Editing a minibinder against a plasmid stabilization protein

The target is a plasmid stabilization protein from the Patescibacteria group, and the sequence used here may be just one domain of it.

Target sequence: MKFSFEPELFRKIQEINKKNPKLSKKIQKQLRLFSIDPKYPSLKAHKLKGGLSERWSIYIEENMRMIYYLNVDEAVFFDIGTHDEVYRRK

Starting minibinder, 89 residues: MVKRLILPFPPTPKFGIAKMVLEKYETEGKPGEYYYLLRIERKKKIEFRSSDPLPYEEFEWFAGFVLTIFIDDEKVVKKLKKLIKEIKE

Predicted complex (target, then binder):
Amino acid sequence: MKFSFEPELFRKIQEINKKNPKLSKKIQKQLRLFSIDPKYPSLKAHKLKGGLSERWSIYIEENMRMIYYLNVDEAVFFDIGTHDEVYRRK
Amino acid sequence: MVKRLILPFPPTPKFGIAKMVLEKYETEGKPGEYYYLLRIERKKKIEFRSSDPLPYEEFEWFAGFVLTIFIDDEKVVKKLKKLIKEIKE
């Protein structure tokens, strides 16, 4: 699956990489699996309920998700946060 | 476009033939100011692309991060990270 990042997410990932390298490695691993197969089981990919537009979530770790939307043939990741933060921000 | 650099990946069963394409552009109306873009291609299909133009320091870090997504071998990643710097010249 082709993917990209919106600018704000790119900056959050950069800060995560500086302050929490272990989480950064988990993000890298999950994005690698996503590029191979966005339906790979350990991604736990699912559509977010409600909100203004269709969004998708992938699992990073117990308290961390990354959120994307589909633009034609590209997944555009735009957010990362805890389960509650992500669902609240929809 | 001022410069293009191609970083080929070693062939792997998962990715097949892949490469990272780095491009340097001069900012319109600002001579001597540059921005950078990257993408990952496999058999002419884009697997990843940067969405925003980046200044060099953010670009260098980001390109290295993207390499670690697509390449498992840390020795290969370290070698390719050194080559990223050639786009600046």
């Amino acid at each position: 699956m082709k993917f990209s990042f919106e600018p704000e997410l790119f900056r959050k990932i950069q800060e995560i990489n500086k302050k929490n390298p272990k989480l950064s490695k988990k993000i890298q691993k999950q994005l690698r699996l996503f590029s191979i197969d966005p339906k790979y089981p350990s991604l736990k990919a699912h559509k977010l309920k409600g909100g203004l537009s269709e969004r998708w979530s992938i699992y990073i770790e117990e308290n961390m998700r990354m959120i994307y939307y589909l633009n034609v043939d590209e997944a555009v990741f735009f957010d990362i946060g805890t389960h509650d933060e992500v669902y609240r921000r929809k | 476009m001022v410069k293009r650099l191609i970083l080929p990946f070693p062939p792997t069963p998962k990715f097949g033939i892949a490469k990272m394409v780095l491009e340097k552009y001069e900012t319109e109306g600002k001579p001597g100011e540059y921005y950078y873009l990257l993408r990952i291609e496999r058999k002419k299909k884009i697997e990843f692309r940067s969405s925003d133009p980046l200044p060099y320091e953010e670009f260098e870090w980001f390109a290295g991060f993207v390499l670690t997504i697509f390449i498992d071998d840390e020795k290969v990643v370290k070698k390719l990270k050194k080559l990223i710097k050639e786009i600046k010249e």

The site on the target combines a strand (Phe3 to Phe5), the helix after it (Pro7, Phe10, Ile13) and another helix (Gln28, Leu31, Arg32, Ile36). The binder meets it mainly with its fourth strand, its first helix and nearby loops. Every structure here, and every verdict on whether binding rises, falls or holds, is computed rather than measured. Each round edits the best design so far and is compared with it.

1. Ile46Tyr and Arg49Glu both sit on the binder's fourth strand. Ile46 rests against target Lys2, while Arg49 pairs its backbone with target Phe3 and forms a salt bridge with target Glu74. Introduce these edits and what you get is a predicted decline in binding, so neither is kept. The variant cannot be placed on the target with confidence. Reversing the charge at 49 probably turns attraction to target Glu74 into repulsion, though the bulkier tyrosine may contribute.

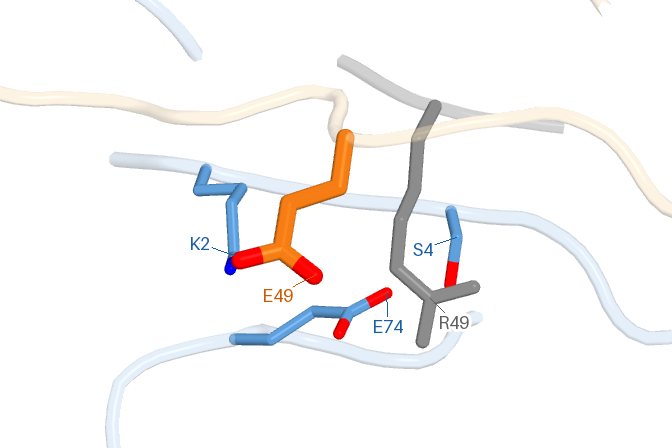
Arg49Glu overlaid on the earlier design's pose, with the old side chain in gray, the new one in orange and target Lys2, Ser4 and Glu74 in blue. The close-ups each come from a single predicted structure, whose polar contacts are dashed; only those that persist from model to model count as bonds in the text.

2. Thr68Met changes a first-helix residue that hydrogen bonds to target Gln28, and Asp72Gln changes a loop residue that forms a salt bridge with target Arg32. Predicted binding under this pair is impaired, and the starting design stays. No reliable bound structure emerges. Methionine lacks the hydroxyl and glutamine the charge, but the extra length at 68 could equally be the trouble.

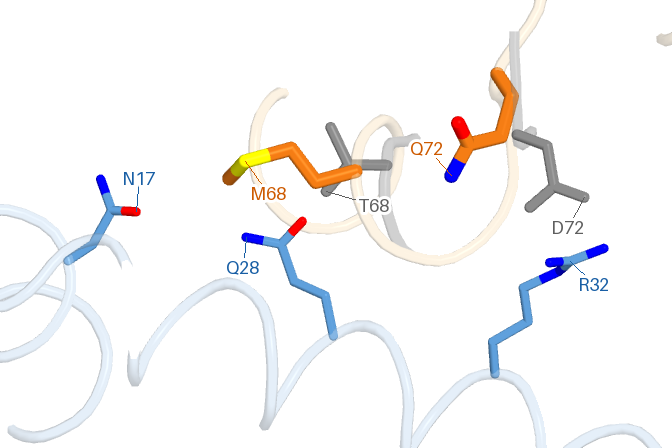
Thr68Met and Asp72Gln overlaid on the earlier design's pose, with target Asn17, Gln28 and Arg32.

3. Ile46Val shortens the strand residue beside target Lys2. Phe65Asp replaces a ring on the first helix that lies against target Phe5, Ile13 and Gln28. Together they appear to impair predicted binding severely, and both are dropped. The binder's placement is uncertain, but I suspect that a charge in a greasy patch costs much more than a missing methyl group at 46.

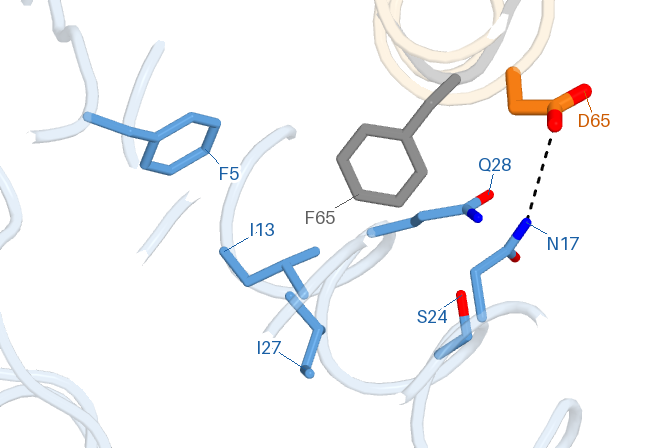
Phe65Asp, with target residues including Phe5, Ile13 and Gln28.

4. Glu58Ile and Phe65Ser are both on the first helix, where Glu58 touches target Phe10 and Phe65 meets target Phe5, Ile13 and Gln28. Make these edits and you get a steep decline in computed binding, so neither carries forward. Again there is no trustworthy complex to inspect. Serine is uncharged, which hints that losing the large nonpolar ring is harmful in itself, although the edit at 58 may share the blame.

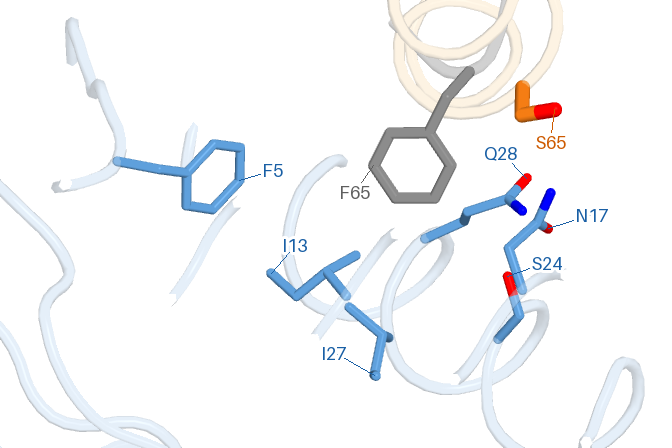
Phe65Ser, with target residues including Phe5, Ile13 and Ile27.

5. Thr68Gly removes the helix side chain that hydrogen bonds to target Gln28, and Asp72Lys reverses the loop charge paired with target Arg32. Predicted binding under these edits is greatly improved, making this the best design so far. The Gly68 backbone now hydrogen bonds to target Arg32, and Lys72 lies against that same arginine. The backbone of binder Phe65 gains a hydrogen bond to target Gln28, and the binder's own Glu74 gains a salt bridge to target Lys25. Glycine usually destabilizes a helix, but here it may let the helix settle closer to the target.

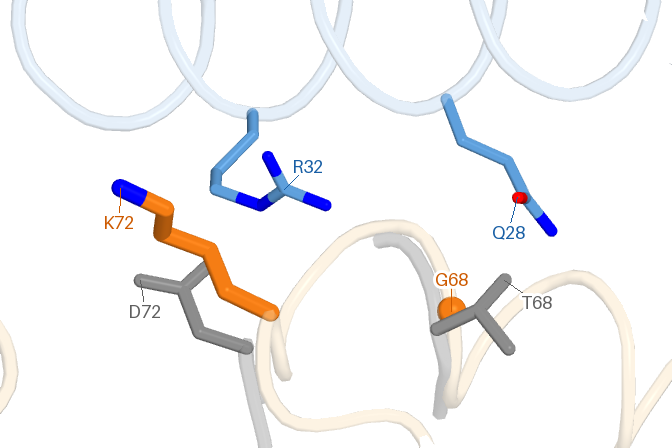
Thr68Gly and Asp72Lys, with target Gln28 and Arg32.

6. Arg49Tyr replaces the strand arginine that bridges to target Glu74 but also sits near the positive charge of target Lys2. Glu74Tyr, on the binder's second helix, replaces the partner of target Lys25. The pair appears to impair modelled binding and is set aside. Tyr49 touches target Lys2, Ser4 and Glu74 and hydrogen bonds to the last, while Tyr74 finds no lasting contact. The new packing probably fails to repay the lost salt bridges.

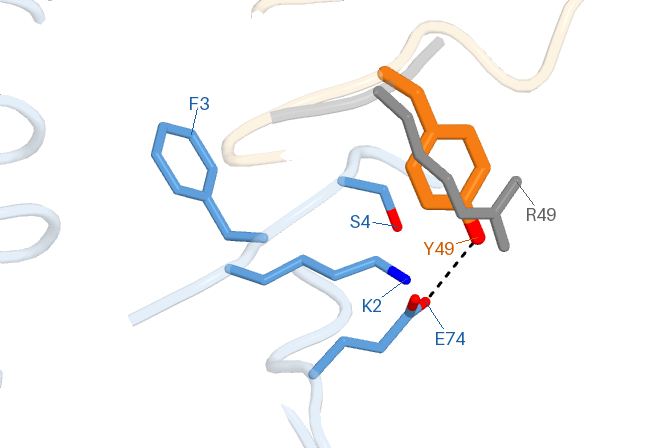
Arg49Tyr, with target Lys2, Phe3, Ser4 and Glu74.

7. Asp52Tyr alters a loop residue resting on target Pro7, and Gly68Gln adds a side chain where the helix backbone bonds to target Arg32. Introduce both and the prediction is a large decline in binding, so they are discarded. Tyr52 reaches target Pro7 and Phe10, and Gln68 hydrogen bonds to target Gln28. However, the backbone bonds from binder 68 to target Arg32 and from binder 65 to target Gln28 disappear. That fits the idea that a side chain at 68 holds the helix away.

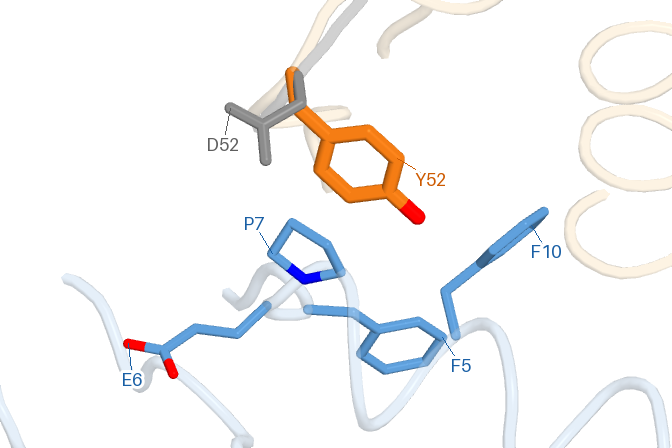
Asp52Tyr, with target Phe5, Glu6, Pro7 and Phe10.

8. Lys14Glu changes a loop residue that only grazes target Ile36, and Phe62Met changes a first-helix ring touching target Phe5 and Phe10. Computed binding under this pair is improved, and both edits are kept. Glu14 now rests against target Ile36, neighbouring Phe15 extends to target Ser35, and Arg49 adds packing against target Glu74. Met62 touches only target Phe10. The loop may simply sit better, or flexible methionine may ease the helix's fit.

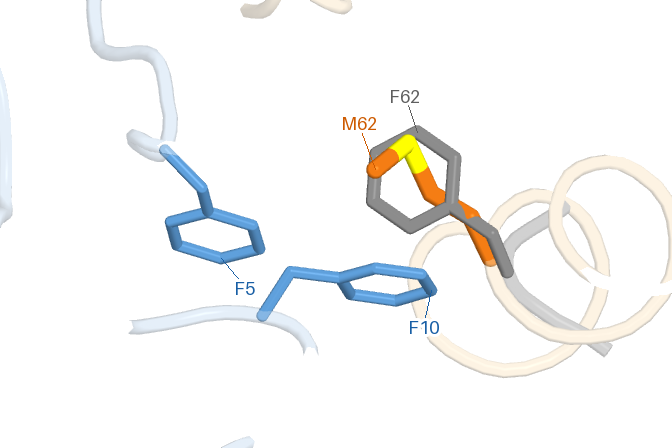
Phe62Met, with target Phe5 and Phe10.

9. Ile46Trp enlarges the strand residue next to target Lys2, and Phe70Gln replaces a first-helix ring lying on target Phe3 and Ser35. These edits appear to impair predicted binding badly, and neither stays. Trp46 touches target Lys2 and Glu74, Gln70 merely brushes target Arg32, and Arg49 loses its backbone bond to target Phe3. Uncovering that target phenylalanine, disturbing the strand pairing with a bulky tryptophan, or both could explain it.

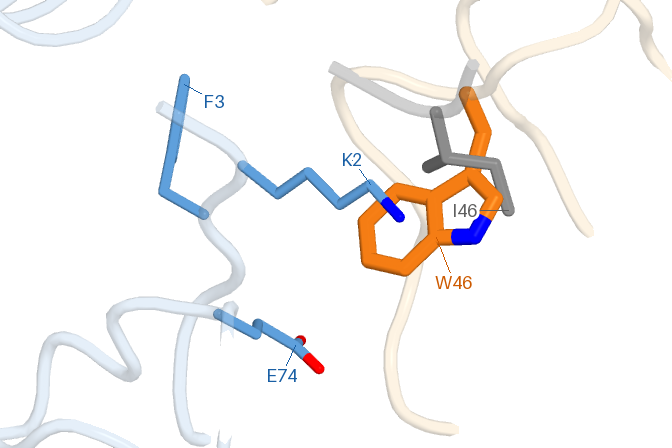
Ile46Trp, with target Lys2, Phe3 and Glu74.

10. Glu47Leu sits where the binder strand pairs its backbone with target Phe3, and Asp52Tyr returns to the loop on target Pro7. Put them in and you get a predicted improvement in binding, so both join the best design so far. Each position keeps its contact, and binder Glu58 regains its packing against target Phe10. The contacts explain little here, though tyrosine generally stacks well on proline and leucine suits a strand. The result also points to Gly68Gln as the likelier culprit in round 7.

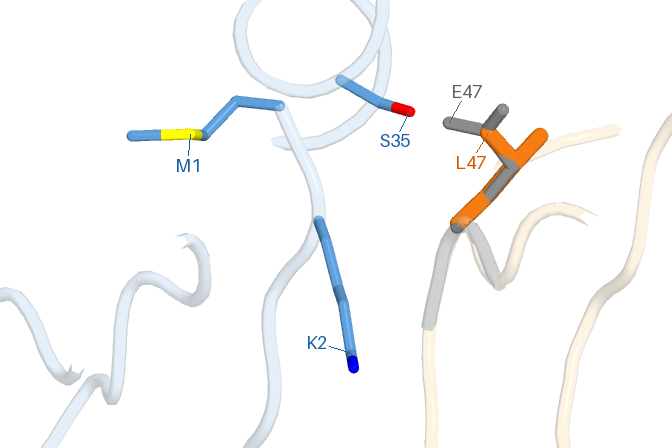
Glu47Leu, with target Met1, Lys2 and Ser35.

11. Leu47Ile changes the strand residue paired with target Phe3, and Lys72Asp restores the original loop residue beside target Arg32. Predicted binding under these edits is essentially preserved, and the best design so far stands. Ile47 keeps the backbone bond. Binder Asp72 and Glu14 form salt bridges with target Arg32, which now bonds to the backbone of binder Phe70 in place of Gly68. This looks like an even trade, and suggests that lysine was not the main source of the gain in round 5.

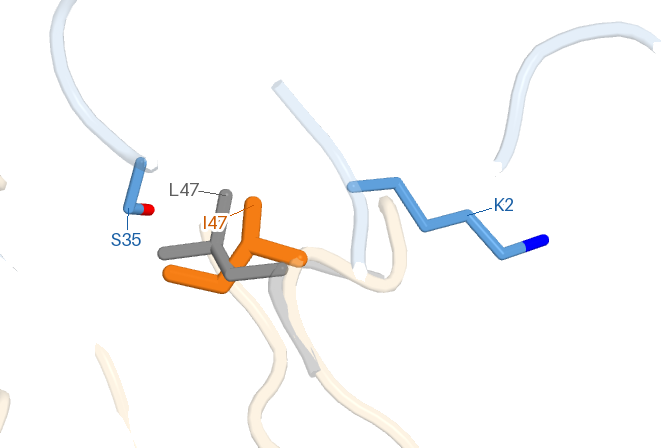
Leu47Ile, with target Lys2 and Ser35.

12. Trp61Ala strips a large first-helix side chain that spans target Phe10, Ile13, Gln14 and Asn17, and Lys72Asp again replaces the lysine on target Arg32. The pair appears to have little effect on computed binding and is not adopted. Ala61 still touches target Phe10 and Gln14, and binder Phe65 now reaches Phe10 too. Asp72 bridges to target Arg32 while the Gly68 bond is lost. Either the tryptophan contributes less than its size suggests, or the new contacts compensate.

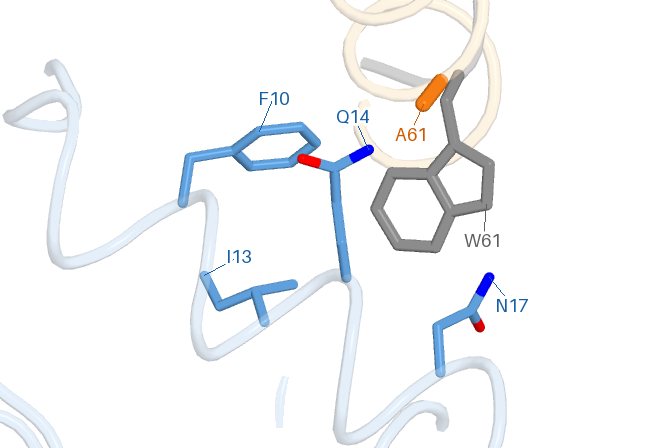
Trp61Ala, with target Phe10, Ile13, Gln14 and Asn17.

13. Arg49Tyr replaces the strand's salt-bridge partner for target Glu74. Ile69His changes a first-helix residue nestled among target Phe3, Gln28, Leu31 and Arg32. Introduce the two and predicted binding declines sharply, so both are rejected. No dependable placement is found. Polar histidine probably suits this largely hydrophobic spot poorly, but Arg49Tyr is also part of the decline in round 6.

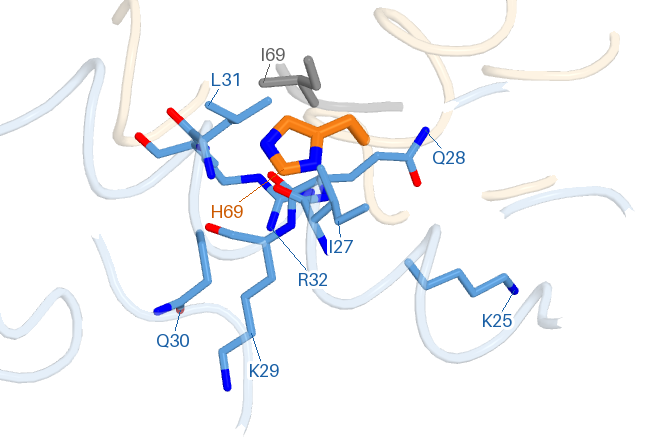
Ile69His overlaid on the earlier design's pose, with target residues including Gln28, Leu31 and Arg32.

14. Ile46Val trims the strand residue on target Lys2, and Ile71Gln changes a loop residue that hardly reaches target Arg32. Modelled binding under this pair is about the same, and neither edit is taken up. Both new residues keep the old contacts, so these positions seem peripheral. That strengthens the case against Phe65Asp in round 3.

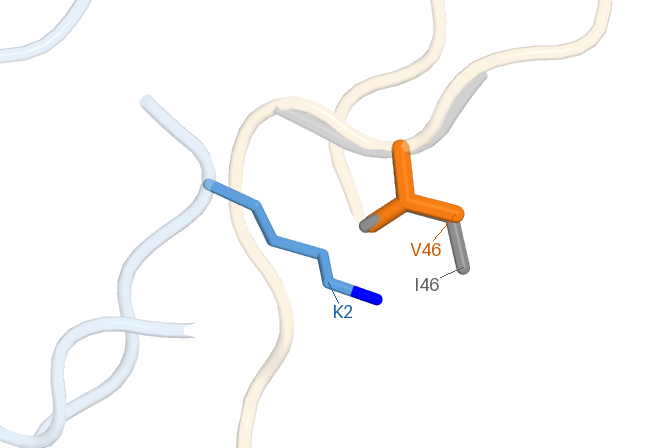
Ile46Val, with target Lys2.

15. Phe15Leu changes the loop ring covering target Arg32, Ser35 and Ile36. Phe65Gln changes the helix ring, which by now touches target Phe5, Ile13, Ile27 and Gln28. These edits appear to impair predicted binding heavily and are dropped. Leu15 makes no stable contact, and binder Glu14 and Glu58 lose their packing on the target. Gln65 hydrogen bonds to target Gln28 but leaves the hydrophobic residues untouched. An added polar bond probably cannot replace two patches of packing.

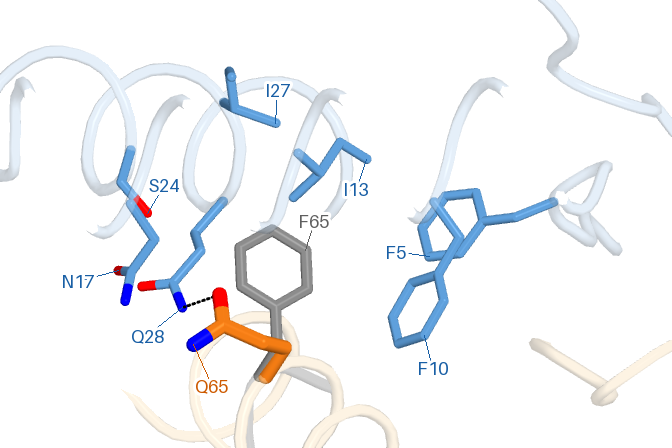
Phe65Gln, with target residues including Phe5, Ile13, Ile27 and Gln28.

16. Ile46Lys changes the strand contact with target Lys2, and Phe65Leu puts a smaller hydrophobic residue in place of the ring on target Phe5, Ile13, Ile27 and Gln28. Make both edits and you get a decline in expected binding, so neither is retained. Lys46 still touches target Lys2, where like charges may cost something. Leu65 keeps target Phe5 and Gln28 but misses both isoleucines, suggesting suitable chemistry with too little reach.

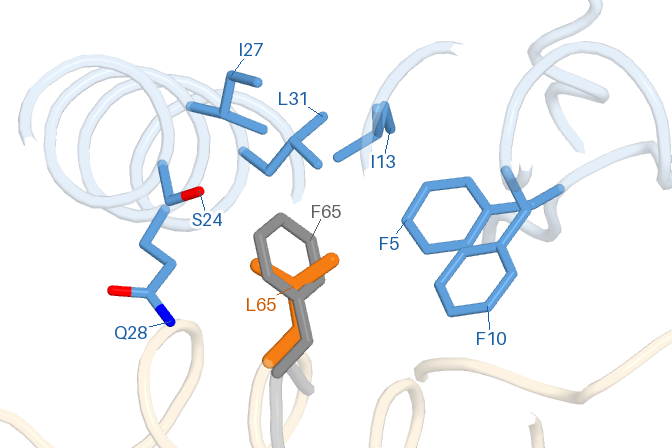
Phe65Leu, with target residues including Phe5, Ile13, Ile27 and Gln28.

17. Glu58Phe and Ile69Met are both on the first helix, where Glu58 leans on target Phe10 and Ile69 sits among target Phe3, Gln28, Leu31 and Arg32. Predicted binding under these edits is strongly impaired, and they are left out. Phe58 still touches target Phe10. Met69 gains target Phe5 and stops packing against Arg32, though its backbone bond to that arginine survives. Such modest changes do not explain so large a drop, although isoleucine's branched shape may matter.

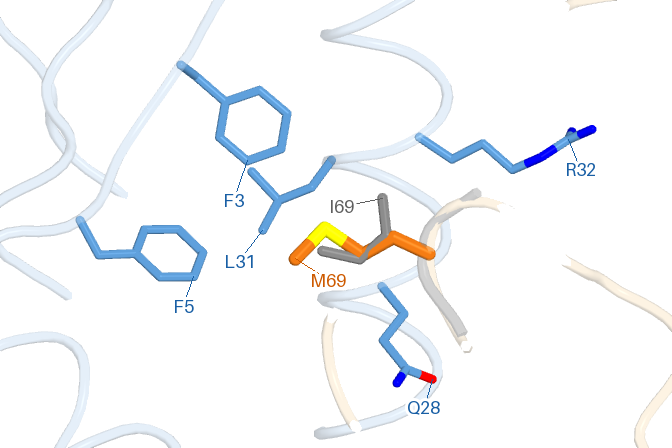
Ile69Met, with target Phe3, Phe5, Gln28, Leu31 and Arg32.

The best design overall comes from round 10 and carries Lys14Glu, Glu47Leu, Asp52Tyr, Phe62Met, Thr68Gly and Asp72Lys. It is predicted to bind far better than the start, and its interface is modelled with confidence.

Final sequence: MVKRLILPFPPTPEFGIAKMVLEKYETEGKPGEYYYLLRIERKKKILFRSSYPLPYEEFEWMAGFVLGIFIKDEKVVKKLKKLIKEIKE

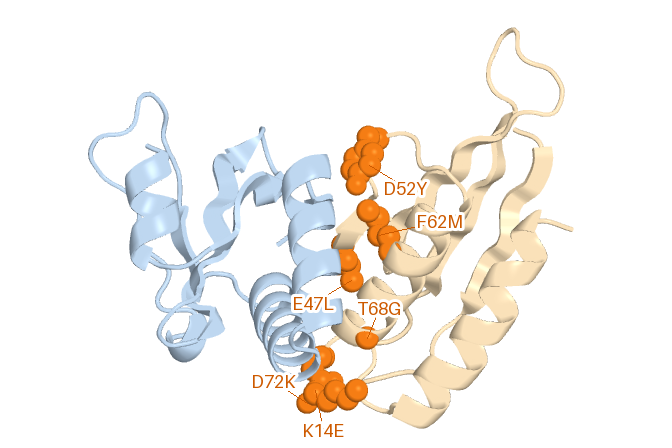
The whole final complex, with the target in pale blue, the binder in pale orange and side chains that differ from the start as orange spheres.

So what does this target want? Because the edits come in pairs, preferences at single positions are inferences. The predictions favor a hydrophobic face on the binder's first helix: a large aromatic at 65 against target Phe5, Ile13 and Ile27, isoleucine at 69 against target Phe3 and Leu31, and phenylalanine at 70 over target Phe3. They favor glycine at 68, which seems to let the helix backbone bond to target Gln28 and Arg32.

Around that core, they favor binder 47 and 49 pairing their backbones with target Phe3, binder Arg49 opposite target Glu74, and binder Glu74 opposite target Lys25. Binder Phe15 covers target Ile36, and the pairs Glu14 with Met62 and Leu47 with Tyr52 each improve predicted binding. In the combinations tried, the binder tolerates valine at 46, isoleucine at 47, alanine at 61, glutamine at 71 and aspartate at 72. The predictions disfavor smaller or polar residues at 65, replacing Phe15, Ile69 or Phe70, long side chains at 68, bulky or positive ones at 46, and giving up the salt bridges from binder 49 and 74.